Sequence variants of a minibinder against a thioredoxin domain-containing protein

The target was a thioredoxin domain-containing protein with the sequence: MSVAQSHLDFPSNLPVPVDDGACAHLNGITLPSFTLTSTSAGTVDLSSLKGLTIVFCYPRTGAPGETVPESWNLIPGARGCTPQACSFRDTSAELRGLGVSHIFGFSTQDTAYQAELKERLHLPYDLLSDEELKWAEALKLPTFEWEGRRLVKRLAIAVEDGKIVKTWYPIFPPDRSAHEVIEWLKGAKKASE

The starting binder had the sequence: MLTIPERVQRRLEERGYEPTLEDAERGYEYVRSVYGRRSYGRSVDLDDPEDVIEAGADYAYDF

In silico complex, binder last:
Amino acid sequence: MSVAQSHLDFPSNLPVPVDDGACAHLNGITLPSFTLTSTSAGTVDLSSLKGLTIVFCYPRTGAPGETVPESWNLIPGARGCTPQACSFRDTSAELRGLGVSHIFGFSTQDTAYQAELKERLHLPYDLLSDEELKWAEALKLPTFEWEGRRLVKRLAIAVEDGKIVKTWYPIFPPDRSAHEVIEWLKGAKKASE
Amino acid sequence: MLTIPERVQRRLEERGYEPTLEDAERGYEYVRSVYGRRSYGRSVDLDDPEDVIEAGADYAYDF
């Protein structure tokens, strides 16, 4: 019996995160003025952007040469940063057609780490870095600890002219993240007609 | 003739990486799992090897 088969099998029973209410305070708040470093070699202040901005938050991604430890697969909602990012990549034209002006990914990984991911996956949007968790702490975003690091939990927000107007948390499965945004946008557009 | 995972490995090498075959196999298995059951993102035709190879390269280093 092949041991390689067991570690090559895609996990079929990842734990499902439960809504613990950790994002219940987010809807309706005005974002603080705060600059985040961006993979576009500049900075972004989400509070100053006009129009509709979607930000998806993810714990962390991997990189070539890293192995996913089994302990990662046991944390509810941790696995799946790539499928979430790819779902936003693959739907970005539809999101923009529904009125989204900006799309960003957000994590506590540094910008160089995020730039490798953006290039490898051909992401048509930038990633924002909060390596010191200052923006995450100002918003009281939910976090967890893994291997001595604090990581943000998987969530998404819609921001209109600096105010959070919608929150998605928890997100599971991760590859539905962008489609939940699309469903919300189609519902809001239908209500405003 | 190269297997689909070996073609994923070659595609990753063309992208500038030094993958093991195991890295490529992981990406391939992920694509079959995600896009064989359901997908709301990129439409991947599992009968089109180039589609599978490109997606497999995307998922080789998923965390």

All structures and outcomes below are computed predictions, and none was measured in an experiment.

1. G41->S left predicted binding about the same, and the starting design remained the baseline. The backbone of this loop glycine had hydrogen-bonded to target H179, whereas serine only grazed target D175. Binder Y40 also lost its packing against target H179, suggesting that these contacts contributed little in this design.

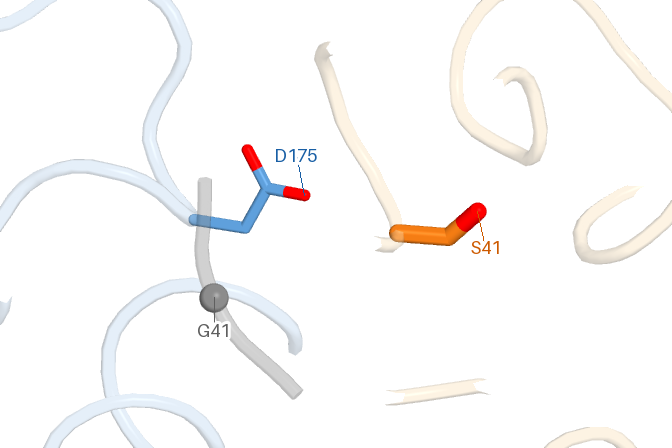
G41->S near target D175, with the old binder overlaid on the new pose, the old residue in gray, the new in orange and the target's in blue. These views use one predicted model apiece and draw its polar contacts as dashes; some don't hold up in repeat predictions, and the text doesn't count them.

2. Y17->D was predicted to boost binding, and the mutant became the baseline. The loop tyrosine had packed against target P64 and R120 and hydrogen-bonded to target E116, while aspartate made only marginal contact with P64 and R120. Elsewhere, binder Y35 gained a hydrogen bond to target D175, and binder Y40 and R42 lost their packing against target H179 and D90, respectively. These contacts did not clearly explain the improvement.

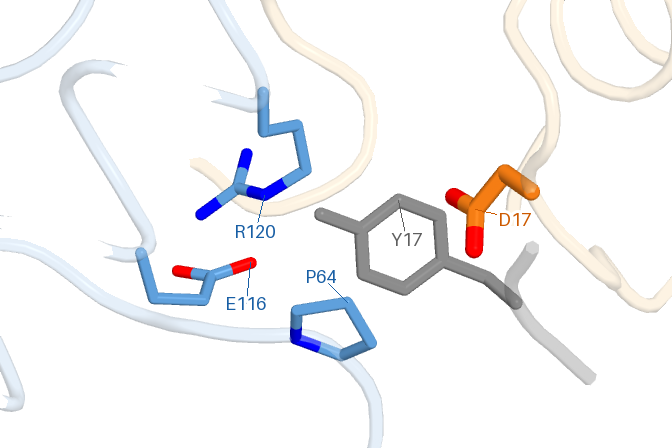
Y17->D with target P64, E116 and R120.

3. With Y61->F, predicted binding was weaker, and the change was dropped. In the binder's C-terminal loop, both rings lay against target A63, P64 and R120. The residues differ only by a hydroxyl group, which therefore appeared to matter, although the contacts did not show why.

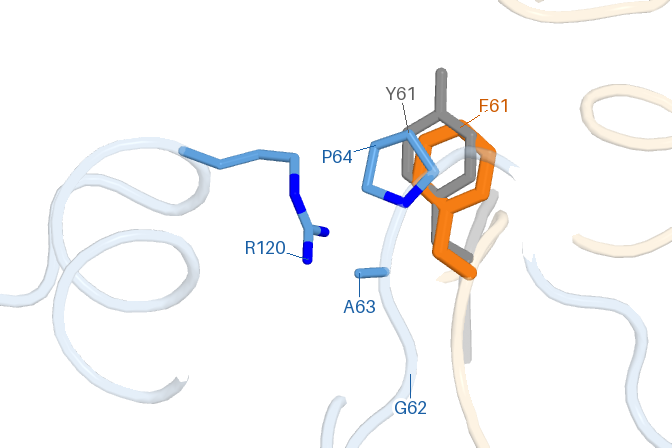
Y61->F beside target G62, A63, P64 and R120.

4. D62->Y was predicted to be damaging and was not kept. This loop aspartate had formed a salt bridge with target R79 and hydrogen bonds to the target backbone at G80, C81 and T82. The mutant could not be placed reliably on the target. A small carboxylate probably suited this polar site in a way that a bulky, neutral ring could not.

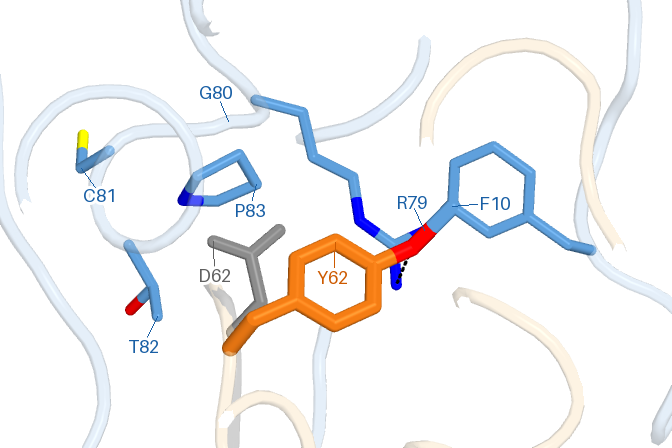
D62->Y with target F10 and the stretch from R79 to P83.

5. S33->E, in helix 2, was predicted to be tolerated without benefit, so the baseline stood. Serine had rested against target F10, whereas glutamate only brushed target S12, and the hydrogen bond from binder Y35 to target D175 disappeared. Neither lost contact appeared to be essential.

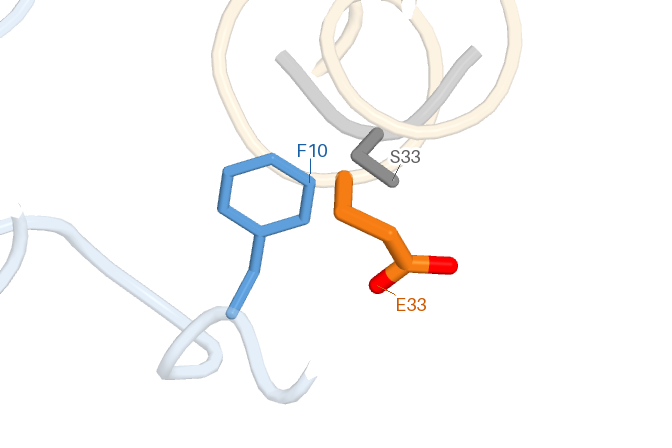
S33->E next to target F10.

6. Predicted binding was far weaker with F63->D, which was rejected. The C-terminal phenylalanine had nestled among target R60, T61, G62, V68, P69 and W72, with its backbone hydrogen-bonded to target W72 and G80. No dependable pose emerged for the mutant. The partly hydrophobic pocket presumably needed nonpolar bulk, which a short, charged side chain does not supply.

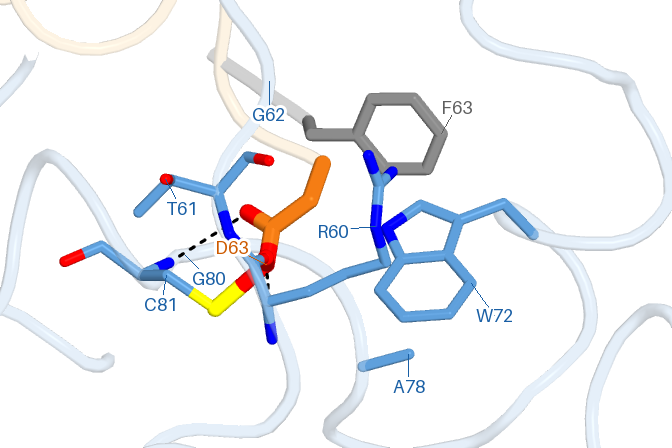
F63->D among target R60, T61, G62, W72 and G80.

7. The double change D17->Y/Y59->A was predicted to diminish binding and was not carried forward. Y17 regained its contacts with target P64, E116 and R120. In helix 3, Y59 had covered target T82, P83 and C86, but alanine made no lasting contact. The pose shifted, and binder Y40 moved from target P173 to P83. Loss of the ring at position 59 was a plausible cause, but that change was not tested alone.

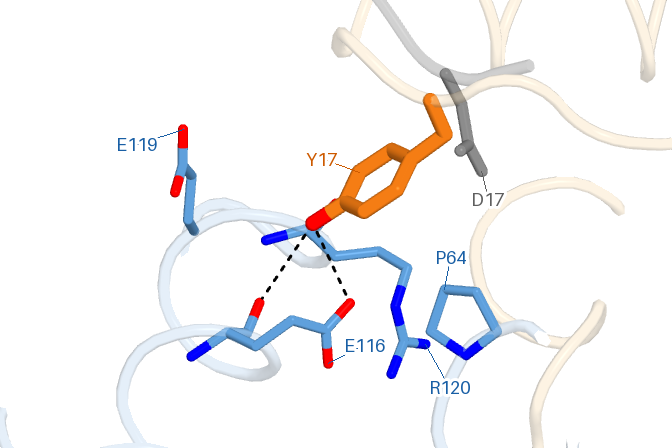
D17->Y with target P64, E116, E119 and R120.

8. F63->M made little difference to predicted binding, and the baseline kept phenylalanine. Methionine still packed against target R60, T61, G62, V68 and W72, though not P69, and its backbone hydrogen-bonded to that of target G80 and C81. Taken with the aspartate mutant, this suggested that the pocket favored a sizeable hydrophobic side chain without requiring an aromatic one.

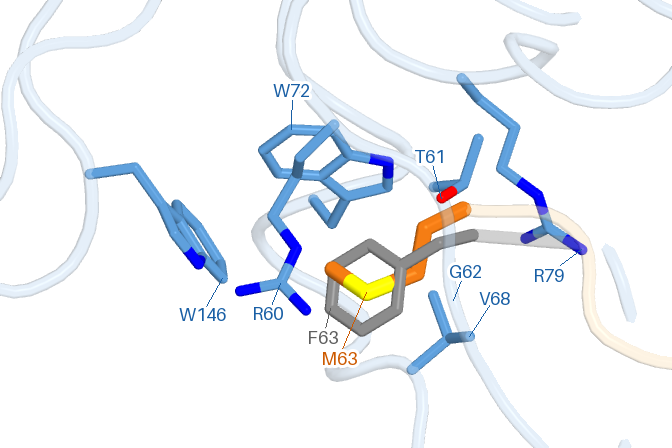
F63->M among target R60, T61, G62, V68, W72 and W146.

9. E29->R/Y59->H was predicted to boost binding greatly, and this mutant became the baseline. In helix 2, E29 had scarcely reached target L8 and F10. Arginine packed along target L8 and D9, formed a salt bridge with D9 and hydrogen-bonded to the backbone of target Q5. H59 retained the tyrosine's packing against target T82 and P83, but not C86. Elsewhere, binder R38 gained a salt bridge to target D175, and binder Y40 and R42 returned to target H179 and D90, while binder Y35 and D62 lost hydrogen bonds to target D175 and T82. The new charge pairing at position 29 was a likely contributor, although this mutant alone could not separate the two changes.

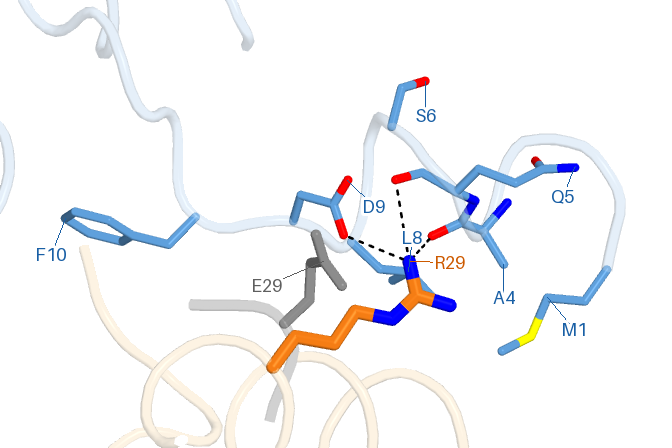
E29->R beside the target's N-terminal segment, including Q5, L8, D9 and F10.

10. Under the reversal R29->E, predicted binding was much weaker, so arginine stayed. Glutamate packed against target F10 but placed a negative charge near target D9, where the salt bridge had been. Binder E25, R38 and Y40 also lost their respective contacts with target L8, D175 and H179. Because H59 was unchanged, this mutant isolated position 29 and supported a major role for arginine in the preceding gain.

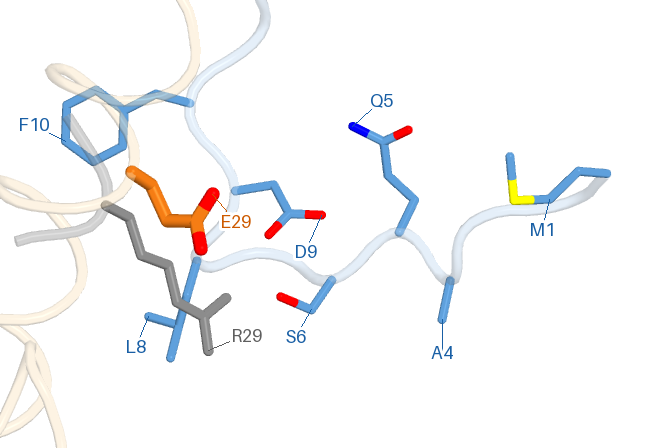
R29->E with target Q5, L8, D9 and F10.

11. Y61->F, repeated on the current baseline, was predicted to be severely damaging and was again dropped. Phenylalanine preserved the packing against target A63, P64 and R120, so the contacts still offered no explanation. The preference for tyrosine had now appeared in two backgrounds.

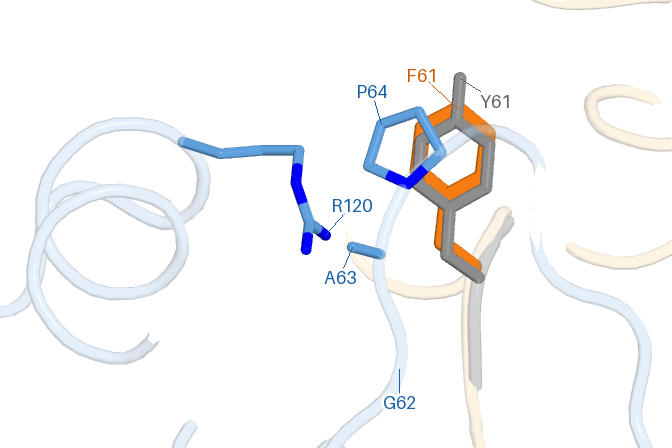
Y61->F with target G62, A63, P64 and R120.

12. E25->P was predicted to diminish binding sharply and was not adopted. Glutamate had lain against target M1 and L8, and the mutant's position on the target was uncertain. Proline lacks the backbone NH used in helical hydrogen bonding, so it may have distorted helix 2, which also presented binder R29 to the target.

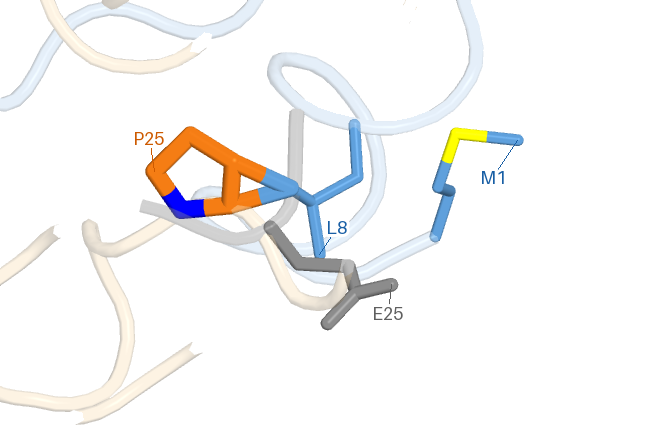
E25->P near target M1 and L8.

13. For Y61->L, predicted binding was far weaker, and tyrosine was retained. The tyrosine's packing against target A63, P64 and R120 gave way to a complex too uncertain to interpret. A branched aliphatic side chain apparently could not stand in for the flat, hydroxyl-bearing ring.

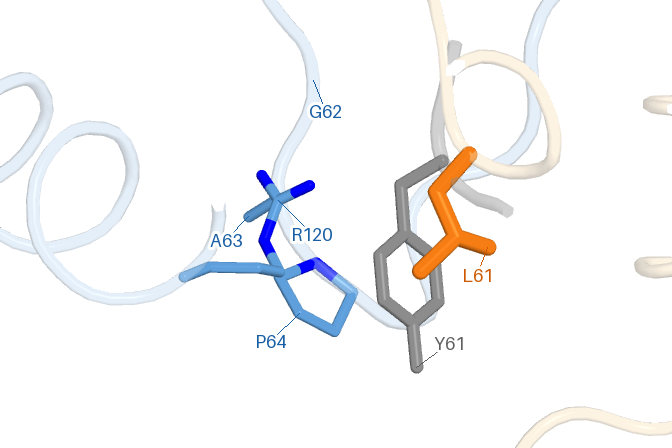
Y61->L beside target G62, A63, P64 and R120.

14. R29->D was predicted to be highly damaging, leaving the baseline unchanged. Aspartate made only glancing contact with target H7 in place of arginine's interactions with target Q5, L8 and D9, and binder E25 again came away from target L8. Both acidic replacements thus fared poorly, consistent with a preference for a long, positive side chain opposite target D9.

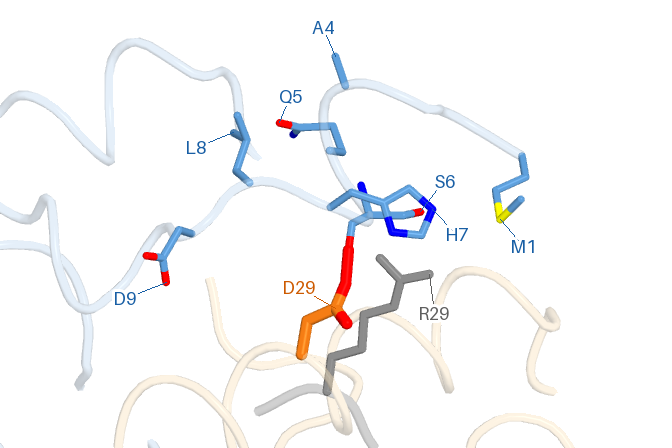
R29->D with target Q5, H7, L8 and D9.

15. Y61->M greatly weakened predicted binding and was discarded. As with leucine, there was no trustworthy pose to compare with the tyrosine's contacts at target A63, P64 and R120. Methionine had been tolerated at binder position 63, but at position 61 hydrophobicity alone seemed insufficient, whether the side chain was aromatic, branched or flexible.

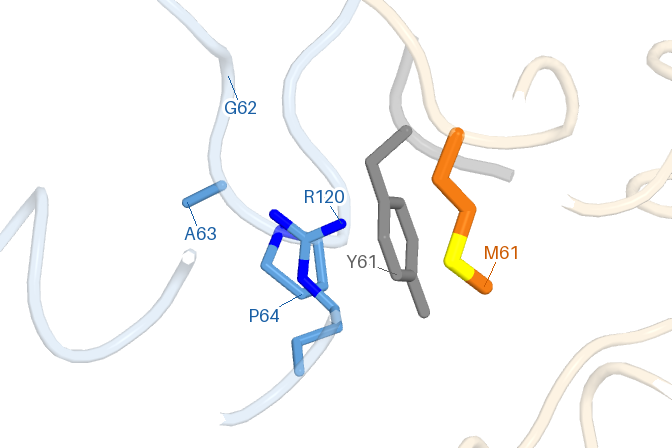
Y61->M next to target G62, A63, P64 and R120.

16. R26->I/G41->L was predicted to diminish binding substantially, and neither change was kept. Position 26, in helix 2, touched the target only lightly before and after, near L8. Loop residue G41 had no persistent contact in this baseline, and leucine just reached target S87 and D175. Binder R29 lost its hydrogen bond to target Q5, and binder R38 its salt bridge to target D175, although binder D62 gained contacts along target G80 to T82. The harm may have been indirect and could not be assigned to either change.

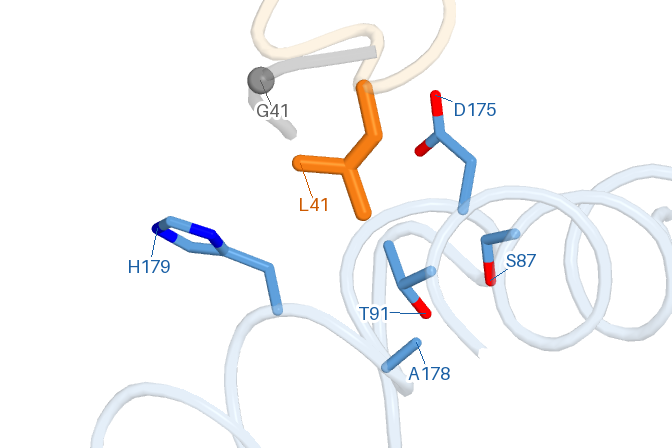
G41->L near target S87, D175 and H179, with the old binder overlaid on the new pose.

17. Predicted binding was weaker with R38->W, so the baseline held. The loop arginine had formed a salt bridge with target D175, whereas tryptophan lay against a hydrophobic patch of target F10, L14, F172, P173 and P174. The broader nonpolar contact apparently did not compensate for the lost charge pair.

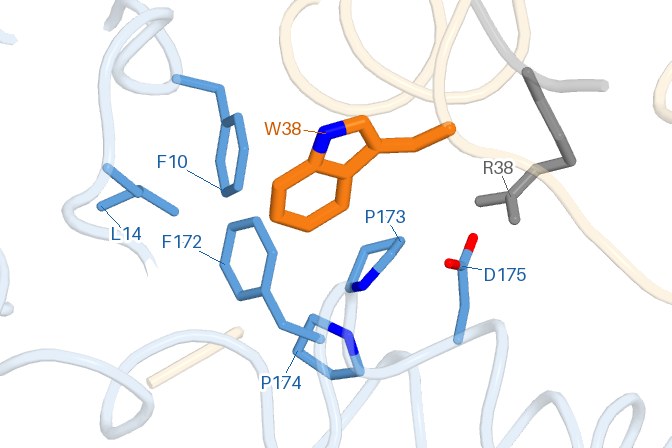
R38->W with target F10, L14 and F172 to D175, with the old binder overlaid on the new pose.

18. D17->Y was predicted to be advantageous, and the mutant became the baseline. Aspartate had packed only against target P64, while tyrosine spanned target P64 and R120. The added packing may have helped here, but tyrosine had made it in the starting design too, where aspartate was preferred. The effect of this position therefore seemed to depend on the rest of the binder, which now carried R29 and H59.

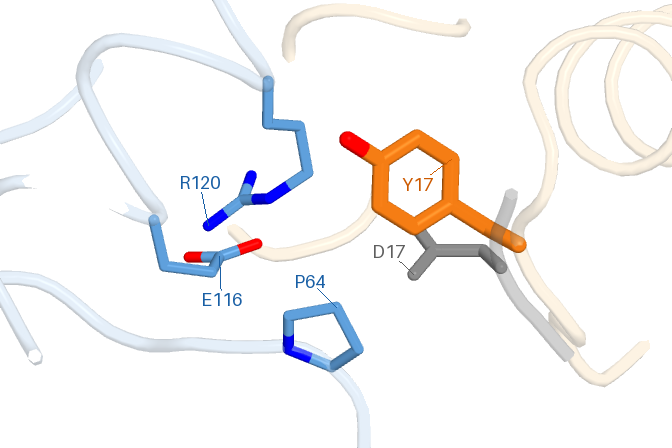
D17->Y beside target P64, E116 and R120.

Mutant 18 was the best design overall, with a confidently modelled interface and far stronger predicted binding than the start. Because position 17 had returned to tyrosine, its net changes were E29->R/Y59->H.

Its sequence was: MLTIPERVQRRLEERGYEPTLEDAERGYRYVRSVYGRRSYGRSVDLDDPEDVIEAGADHAYDF

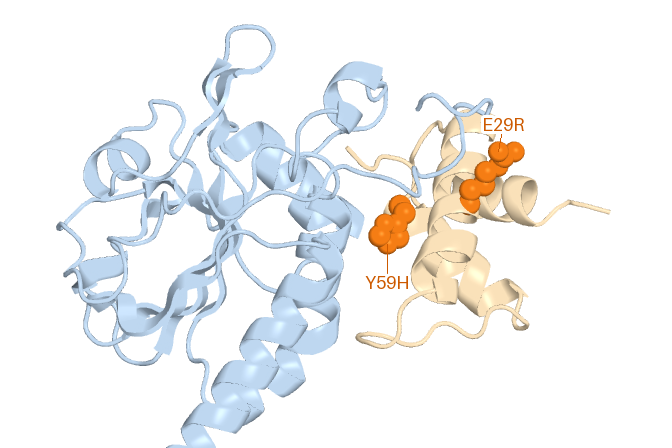
The final complex, with the target in pale blue, the binder in pale orange and the side chains that differ from the start as orange spheres.

Overall, the predictions favored a binder that engaged the target's N-terminal segment through helix 2 and the loops around target R60 to G80 through its C-terminus. The clearest preference in helix 2 was for arginine at position 29, opposite target D9. At the binder's C-terminus, they favored tyrosine at 61 against target A63, P64 and R120, aspartate at 62 near target T82, and phenylalanine or methionine at 63 in the pocket lined by target V68 and W72. Arginine at binder position 38, paired with target D175, was preferred to tryptophan. A ring at binder position 59 against target P83 was present in every baseline, though never varied alone, and the better residue at 17 depended on the background. The salt bridge from binder D58 to target R89 appeared in both the starting and final models but went untested.

On the binder, the predictions argued against acidic residues at 29 or 63, proline at 25, tyrosine at 62, purely hydrophobic substitutes at 61 and the combination R26->I/G41->L. Serine at 41 and glutamate at 33 were predicted to be tolerated but offered no gain.